Interviewer: How does an antibody grip a site where nonpolar side chains lie among charged ones, spread over helices, strands and loops? That is the problem posed by this Roadblock/LC7 domain protein from Thermaceae.

The target sequence is: MSRHEELQGVVRSLRQAVPELTGAMVASTDGLSLATDLPEAEAARAAAMAATALGLGKRIAQTSALGGLEEVVVRGREGYLVVYAAGEKGVLAVTAPMGANLGLIHLEARQAASRIAQILG

The starting antibody Fv is: VH: QVQLVQSGAEVKKPGASVKVSCKGSGYDFIYAVLHWVRQAPGQRLEWIGEILPFRDEAKYNQKFKGRVTLTVDISASTAYMELSSLRSEDTAVYYCARLQLLDFRLVIGIWGQGTLVTVSS VL: DVVMTQSPLSLPVTPGEPASISCRSSQSVVDLLGFNLLNWYLQKPGQSPQLLIYGASNRASGVPDRFSGSGSGTDFTLKISRVEAEDVGVYYCMQSLQLPKTFGQGTKVEIK

The two are predicted to dock like this:
Amino acid sequence: MSRHEELQGVVRSLRQAVPELTGAMVASTDGLSLATDLPEAEAARAAAMAATALGLGKRIAQTSALGGLEEVVVRGREGYLVVYAAGEKGVLAVTAPMGANLGLIHLEARQAASRIAQILG
Amino acid sequence: QVQLVQSGAEVKKPGASVKVSCKGSGYDFIYAVLHWVRQAPGQRLEWIGEILPFRDEAKYNQKFKGRVTLTVDISASTAYMELSSLRSEDTAVYYCARLQLLDFRLVIGIWGQGTLVTVSS
Amino acid sequence: DVVMTQSPLSLPVTPGEPASISCRSSQSVVDLLGFNLLNWYLQKPGQSPQLLIYGASNRASGVPDRFSGSGSGTDFTLKISRVEAEDVGVYYCMQSLQLPKTFGQGTKVEIK
Repeated sequence: MSRHEELQGVVRSLRQAVPELTGAMVASTDGLSLATDLPEAEAARAAAMAATALGLGKRIAQTSALGGLEEVVVRGREGYLVVYAAGEKGVLAVTAPMGANLGLIHLEARQAASRIAQILG
Repeated sequence: QVQLVQSGAEVKKPGASVKVSCKGSGYDFIYAVLHWVRQAPGQRLEWIGEILPFRDEAKYNQKFKGRVTLTVDISASTAYMELSSLRSEDTAVYYCARLQLLDFRLVIGIWGQGTLVTVSS
Repeated sequence: DVVMTQSPLSLPVTPGEPASISCRSSQSVVDLLGFNLLNWYLQKPGQSPQLLIYGASNRASGVPDRFSGSGSGTDFTLKISRVEAEDVGVYYCMQSLQLPKTFGQGTKVEIK
């Protein structure tokens, strides 16, 4: 099974575990879309934005003495974008509507991010 | 530091083929899109195509009408551009270039040194 | 294909003087998020192109602040506030919104 197929499997399992998610994306830290349920036209921009947000989050956590970054949460009026580190090479980003269960999202997304880290090596 | 190092200059006769290599270092080769661009003497830069090593997938400028093939050897961190059925107007410097994540987007920002291909009888 | 048209094609400049280069696209190069997918490159004599400006107005790392980019949609400008000897070369605009990616004709900046 290719790494791409394995990553697509992680995306599907995450969406099944958290049905209220509106999107999920795996990217490299260089901003390349590796696996997603987003349309291709959106995937490239989403991957680049997620990788940039993660990089900035890591720098902020370090500069502010917050410890290792766990996630970046962008909360808008209509929903959330949440970005997780997936090892040294990967980025997991999910979108959810306003009122979503962030506790469940963090729980399932951290497990998915650990799985992604294993696949990317 | 990120570097792209290309193979040396080539002299070819019309009708032959040429295969230019581009070795990447200082980054994880599989996770970055490589582009190929050429420049004929005194002329503008011209995009040939791009290849995504993670999926071994390429997109091409239709101008080359199936004469160009982009491939990668991930274990050697090397991309290849093969151009067949060479004509005198294919005389140019051929560049590989890498996308770079800048401010939420991927931008062609890192270039190889170029490979001169001369097509003459 | 999106046609990129630069003006002027040749720009002799006295050192210390300003320079301005226009780039016009045949179609808007603004994406759905409002970003201008327009970059500027400098190719110094005998060298590979190097990125100067991305997203119409953002300087790449290490690019001096005498370089600035502006514009939106179809009409873009690169300015050099005070041209130095190291700035000689050919400047290209490039759009990356649509495939094939396309470059302008180039503007040769030289010291007179």

Designer: Every structure and binding effect here comes from a computational prediction, not a measurement. Numbering runs sequentially along each chain, without an antibody scheme. At the start, heavy-chain Tyr31 and Phe54 both touch target Leu34, heavy-chain Leu101 and Phe104 meet the helix carrying target Ala48 to Thr52, and light-chain Leu33 lies against target Arg45.

Interviewer: What does heavy-chain p.Phe54Asp do?

Designer: It is predicted to destabilize the complex greatly. Phe54, in CDR-H2, rests against target Arg3, His4 and Leu34, and with aspartate the antibody has no reliable placement. A short, charged side chain probably cannot replace the ring's broad nonpolar surface, even with an arginine nearby.

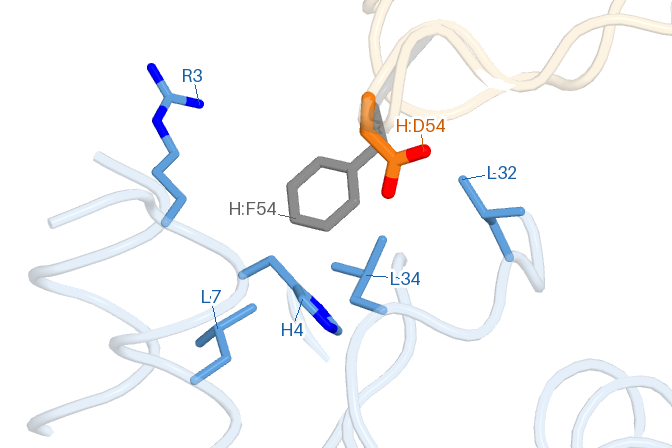
Heavy-chain p.Phe54Asp overlaid on the earlier pose, with the old side chain gray, the new one orange, and target residues including Arg3, His4 and Leu34 blue. Dashes in these pictures mark polar contacts in a single prediction; the text counts only contacts that most of the models share.

Interviewer: And heavy-chain p.Phe104Pro?

Designer: This variant is predicted to destabilize the complex. Phe104, in CDR-H3, covers target Met49 and Thr52, whereas the proline's position is uncertain. Proline removes the ring and restricts the backbone, and either change could matter.

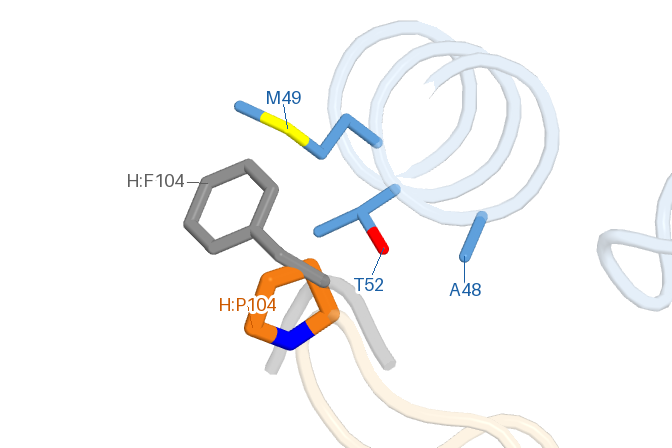
Heavy-chain p.Phe104Pro beside target Ala48, Met49 and Thr52.

Interviewer: What about heavy-chain p.Phe54Ala/p.Leu101Phe with light-chain p.Leu37Met?

Designer: The prediction is a much less stable complex, with no dependable arrangement. Alanine strips away the Phe54 ring, while phenylalanine may crowd the spot where Leu101, in CDR-H3, meets target Asp30, Ala48 and Ala51. Light-chain Leu37 has no consistent target contact to lose. The individual effects cannot be separated.

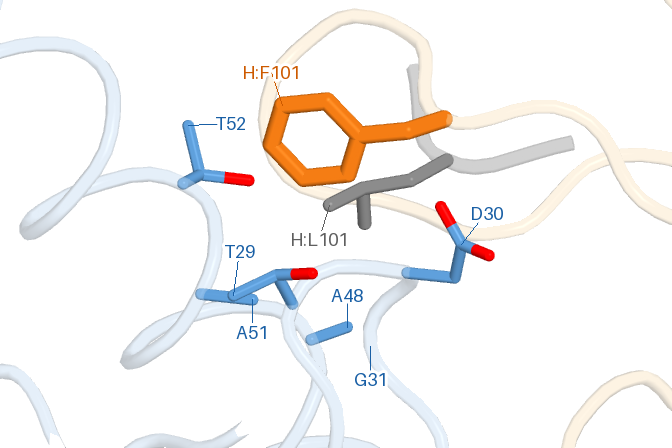
Heavy-chain p.Leu101Phe overlaid on the earlier pose, near target Asp30, Ala48 and Ala51.

Interviewer: How does heavy-chain p.Ala32Ser/p.Leu101Gly/p.Arg105Leu fare?

Designer: Together these edits are predicted to destabilize the complex severely. Ala32 only grazes target Leu32, as Arg105 does target Ala48. That makes losing the well-packed Leu101 side chain a plausible cause, but it is not isolated, and the new contacts are unresolved.

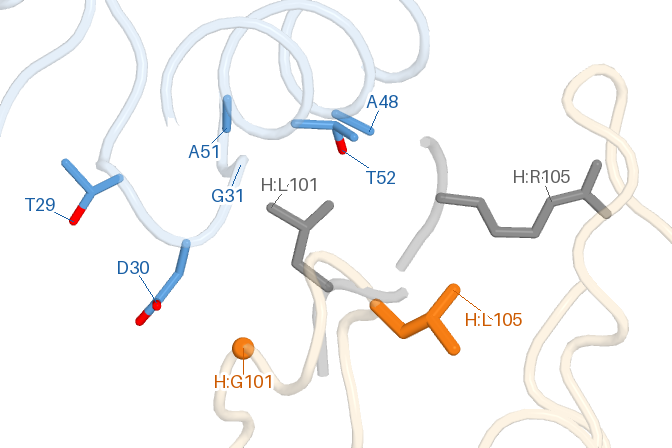
Heavy-chain p.Leu101Gly/p.Arg105Leu near target Asp30, Ala48 and Ala51.

Interviewer: What happens with heavy-chain p.Arg55Ser?

Designer: A large destabilization is predicted. Arg55, in CDR-H2, lies against target His4 and hydrogen-bonds to it. With serine, no clear binding geometry emerges, perhaps because it is too short to cover the histidine.

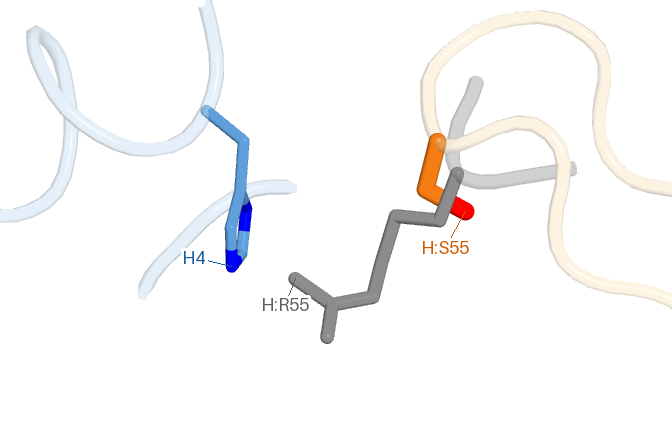
Heavy-chain p.Arg55Ser beside target His4.

Interviewer: And heavy-chain p.Ala32Tyr?

Designer: It is predicted to destabilize the complex sharply. Ala32, in CDR-H1, just brushes target Leu32, and the tyrosine variant cannot be placed with confidence. A light contact need not mean spare room, and the ring may simply not fit.

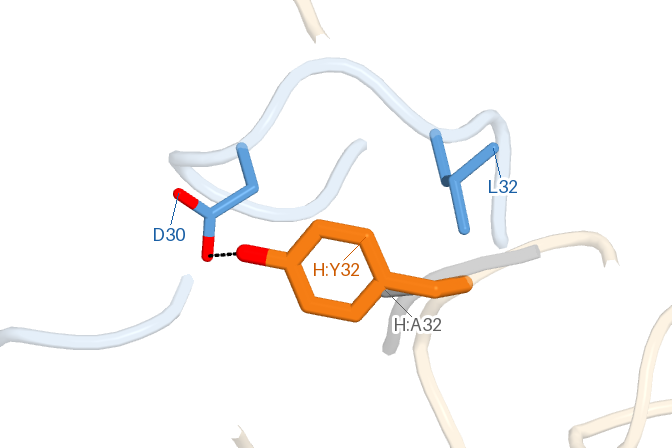
Heavy-chain p.Ala32Tyr near target Asp30 and Leu32.

Interviewer: What comes of heavy-chain p.Leu52Ile/p.Phe54Leu/p.Arg98Asp?

Designer: The combination is predicted to destabilize the complex, so the start remains the best design so far. It reshapes the side chain touching target Leu32, shrinks the one against target Arg3, His4 and Leu34, and reverses a charge at the edge of target Asp30. Poorer packing or repulsion between aspartates could contribute, but the modelled geometry is too uncertain to tell.

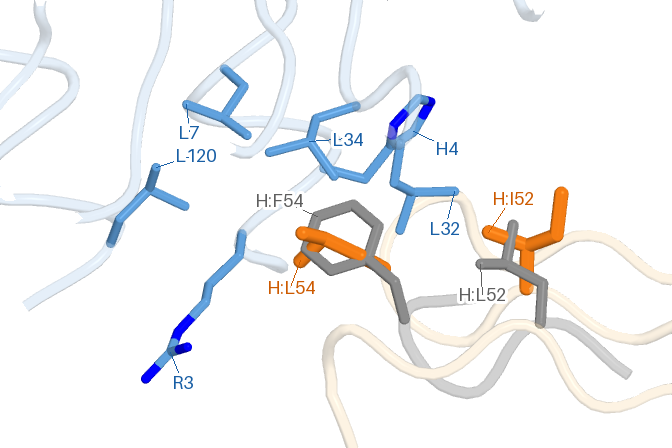
Heavy-chain p.Leu52Ile/p.Phe54Leu near target Arg3, His4, Leu32 and Leu34.

Interviewer: What does heavy-chain p.Arg55Phe do?

Designer: It is predicted to stabilize the complex greatly, and this variant becomes the best design so far. Phe55 gives up the hydrogen bond to target His4 but still lies against that residue, and now reaches target Leu34. Elsewhere, heavy-chain Asp28 and Tyr31 gain packing against target Lys89, while heavy-chain Leu52 loosens from target Leu32 and heavy-chain Lys59 loses its salt bridge to target Glu40. Taken with the serine result, this suggests that position 55 needs bulk, and that a ring suits the histidine and leucine better than a flexible, charged chain.

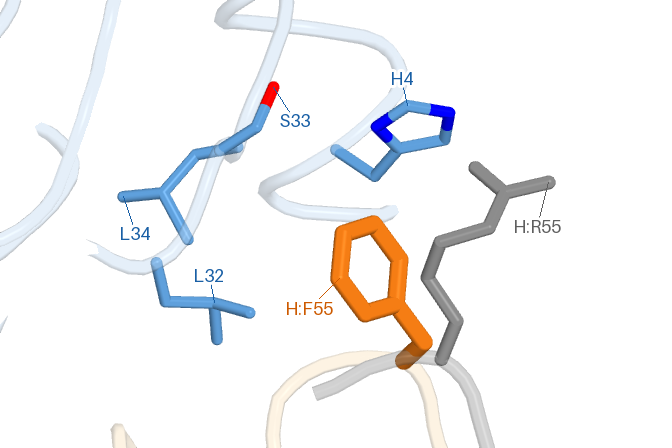
Heavy-chain p.Arg55Phe beside target His4 and Leu34.

Interviewer: On that background, what about light-chain p.Leu33Phe?

Designer: Predicted stability is essentially unchanged, so the edit is not kept. Leu33, in CDR-L1, touches target Arg45, and the ring adds target Glu42. Heavy-chain Phe104 gains a backbone hydrogen bond to target Arg45, while heavy-chain Asp28 loses its packing against target Lys89. Added contacts do not guarantee a net gain.

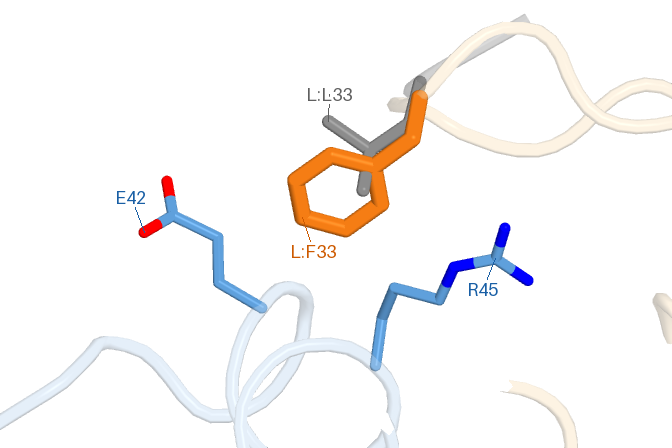
Light-chain p.Leu33Phe beside target Glu42 and Arg45, with the earlier binder overlaid on the new pose.

Interviewer: And heavy-chain p.Tyr31Phe?

Designer: This edit is predicted to stabilize the complex, and it is carried forward. In CDR-H1, either ring sits against target Ser28, Leu34, Lys89 and Leu120. Removing the hydroxyl sacrifices a hydrogen bond to the backbone of target Leu120, and heavy-chain Asp28 loses packing against target Lys89. The contacts alone do not explain the gain. Possibly that hydrogen bond fails to repay the cost of taking the hydroxyl out of water.

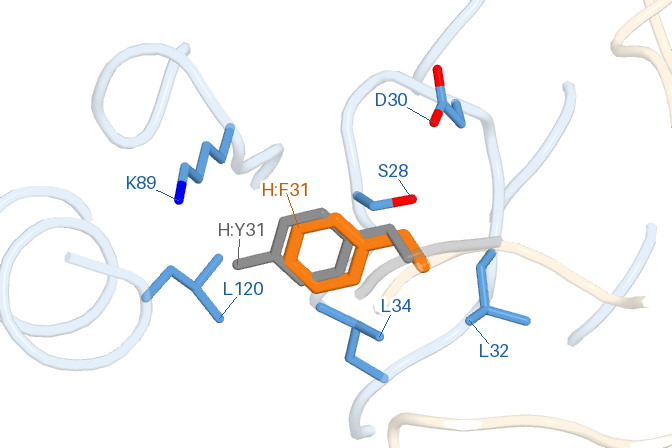
Heavy-chain p.Tyr31Phe among target Ser28, Leu34, Lys89 and Leu120.

Interviewer: How does heavy-chain p.Leu52Thr/p.Arg105Phe with light-chain p.Leu33Phe compare?

Designer: The set is predicted to stabilize the complex, and all its edits join the best design so far. In CDR-H2, Thr52 settles against target Leu32, which leucine only skimmed. Phe105, like the arginine before it, makes only glancing contact with target Arg45 and Ala48. Light-chain Phe33 keeps the contacts that leucine makes in this background, target Glu42 and Arg45, and adds target Met49. Heavy-chain Phe104 also gains a backbone hydrogen bond to target Arg45. Removing a positive charge near that arginine may help, but no single edit can take the credit, and the light-chain edit alone made little difference earlier.

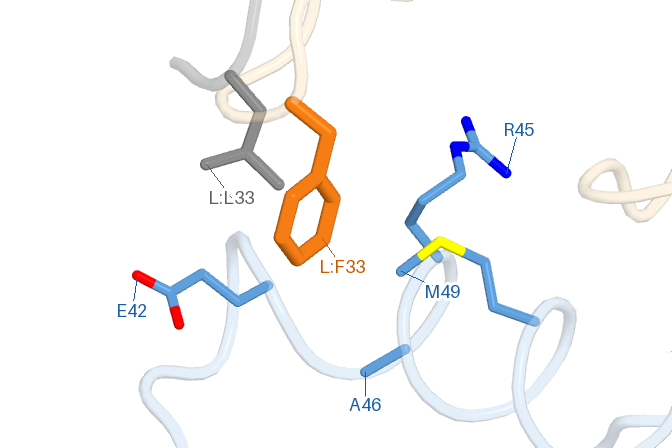
Light-chain p.Leu33Phe beside target Glu42, Arg45 and Met49.

Interviewer: What about heavy-chain p.Phe54Ser/p.Leu101Phe with light-chain p.Leu37Met?

Designer: Strong destabilization is predicted, with no trustworthy placement. Serine removes the ring that meets target Arg3, His4 and Leu34, and phenylalanine again adds bulk by target Ala48 and Ala51. Light-chain Leu37, in CDR-L1, scarcely reaches target Arg45. This echoes the similar variant with alanine at position 54, but neither shows what Phe101 would do alone.

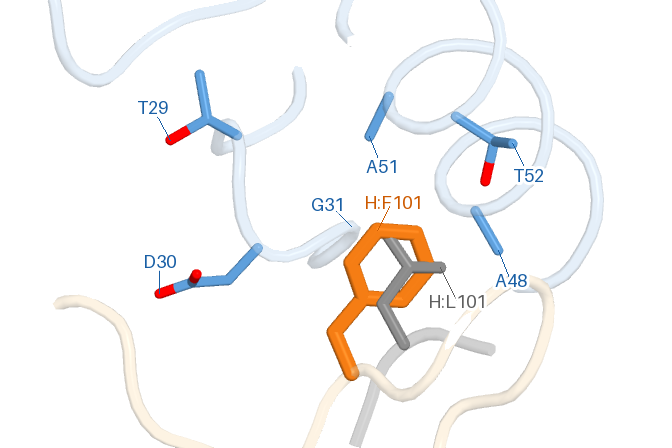
Heavy-chain p.Leu101Phe near target Asp30, Ala48 and Ala51.

Interviewer: What happens with heavy-chain p.Phe31Trp?

Designer: Tryptophan is predicted to destabilize the complex, so phenylalanine stays. The larger ring still touches target Ser28, Leu34, Lys89 and Leu120, but the salt bridge between heavy-chain Asp28 and target Lys89 disappears. The extra bulk may disturb that neighboring pair without finding new partners.

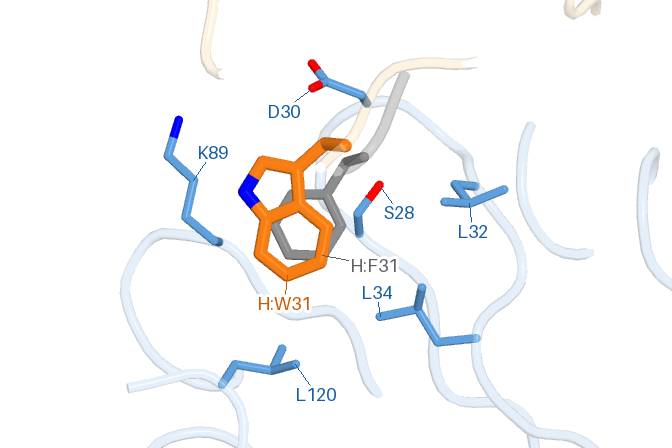
Heavy-chain p.Phe31Trp among target Ser28, Leu34, Lys89 and Leu120.

Interviewer: And heavy-chain p.Phe55Ile/p.Leu101Asp/p.Phe104Trp?

Designer: These edits are predicted to destabilize the complex greatly. Isoleucine replaces the ring against target His4 and Leu34, aspartate brings a like charge to the position facing target Asp30, and tryptophan enlarges the side chain over target Met49 and Thr52. Each is a plausible liability, though the new contacts cannot be established.

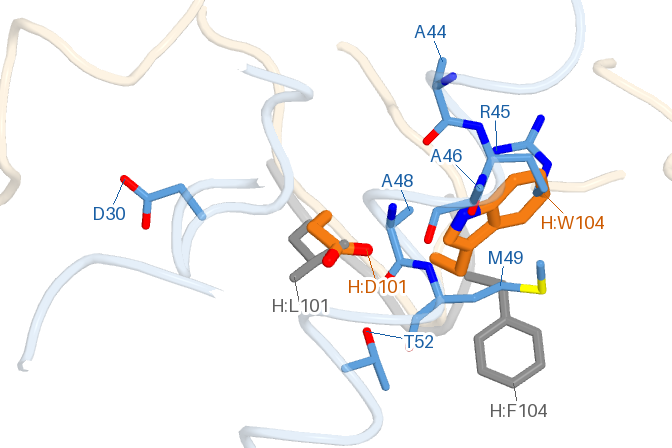
Heavy-chain p.Leu101Asp/p.Phe104Trp overlaid on the earlier pose, near target Asp30, Arg45, Met49 and Thr52.

Interviewer: What does heavy-chain p.Phe55Ser/p.Leu101Asn/p.Leu106Glu do?

Designer: The complex is predicted to be far less stable. Ser55 loses hold of target His4 and Leu34. Asn101 keeps target Ala48 but not Asp30 or Ala51, and position 106, in CDR-H3, shifts from target Gly31 to Ala44. Light-chain Leu32 also leaves target Ala41. Heavy-chain Phe54 picks up target Leu7, and heavy-chain Lys59 regains its salt bridge to target Glu40, but these apparently cannot offset the lost nonpolar packing.

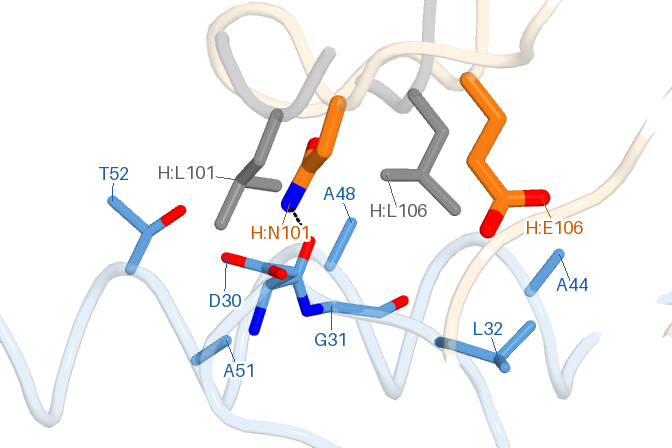
Heavy-chain p.Leu101Asn/p.Leu106Glu near target Asp30, Gly31, Ala44 and Ala48.

Interviewer: Which design is best overall?

Designer: The one carrying heavy-chain p.Tyr31Phe/p.Leu52Thr/p.Arg55Phe/p.Arg105Phe and light-chain p.Leu33Phe. Its interface is confidently modelled, and its complex is predicted to be much more stable than the starting one.

Its sequence is: VH: QVQLVQSGAEVKKPGASVKVSCKGSGYDFIFAVLHWVRQAPGQRLEWIGEITPFFDEAKYNQKFKGRVTLTVDISASTAYMELSSLRSEDTAVYYCARLQLLDFFLVIGIWGQGTLVTVSS VL: DVVMTQSPLSLPVTPGEPASISCRSSQSVVDLFGFNLLNWYLQKPGQSPQLLIYGASNRASGVPDRFSGSGSGTDFTLKISRVEAEDVGVYYCMQSLQLPKTFGQGTKVEIK

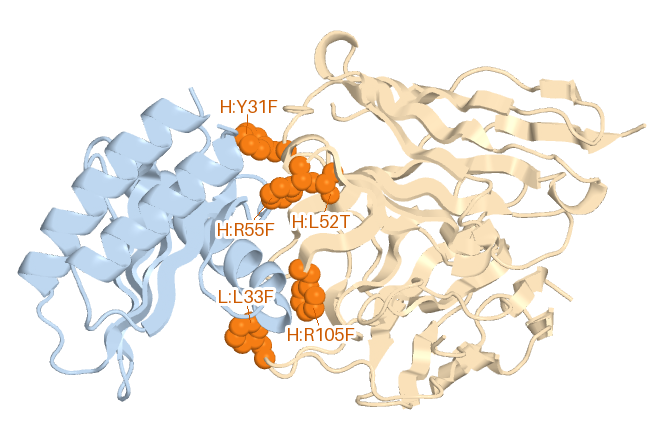
The whole final complex, with the target pale blue, the binder pale orange and the side chains that differ from the start as orange spheres.

Interviewer: So what does this target want from a binder?

Designer: The predictions favor well-fitted nonpolar side chains, especially heavy-chain phenylalanines at 31, 54 and 55 around target Leu34, with the latter pair also covering target His4. They favor keeping heavy-chain Phe104 over target Met49 and Thr52. Heavy-chain Leu101 by target Ala48 and Ala51, heavy-chain Leu106 by target Gly31, and the grouping of heavy-chain Thr52 and Phe105 with light-chain Phe33 are supported only by combined edits. In the final model, heavy-chain Asp28 pairs with target Lys89 and light-chain Asp31 with target Arg45, though neither is tested directly.

On the heavy chain, the predictions argue against small or short polar side chains at 54 and 55, tyrosine at 32, tryptophan at 31 and proline at 104, and less directly against polar replacements at 101 and 106. At positions 31 and 55, they favor a ring of suitable size even at the price of a hydrogen bond.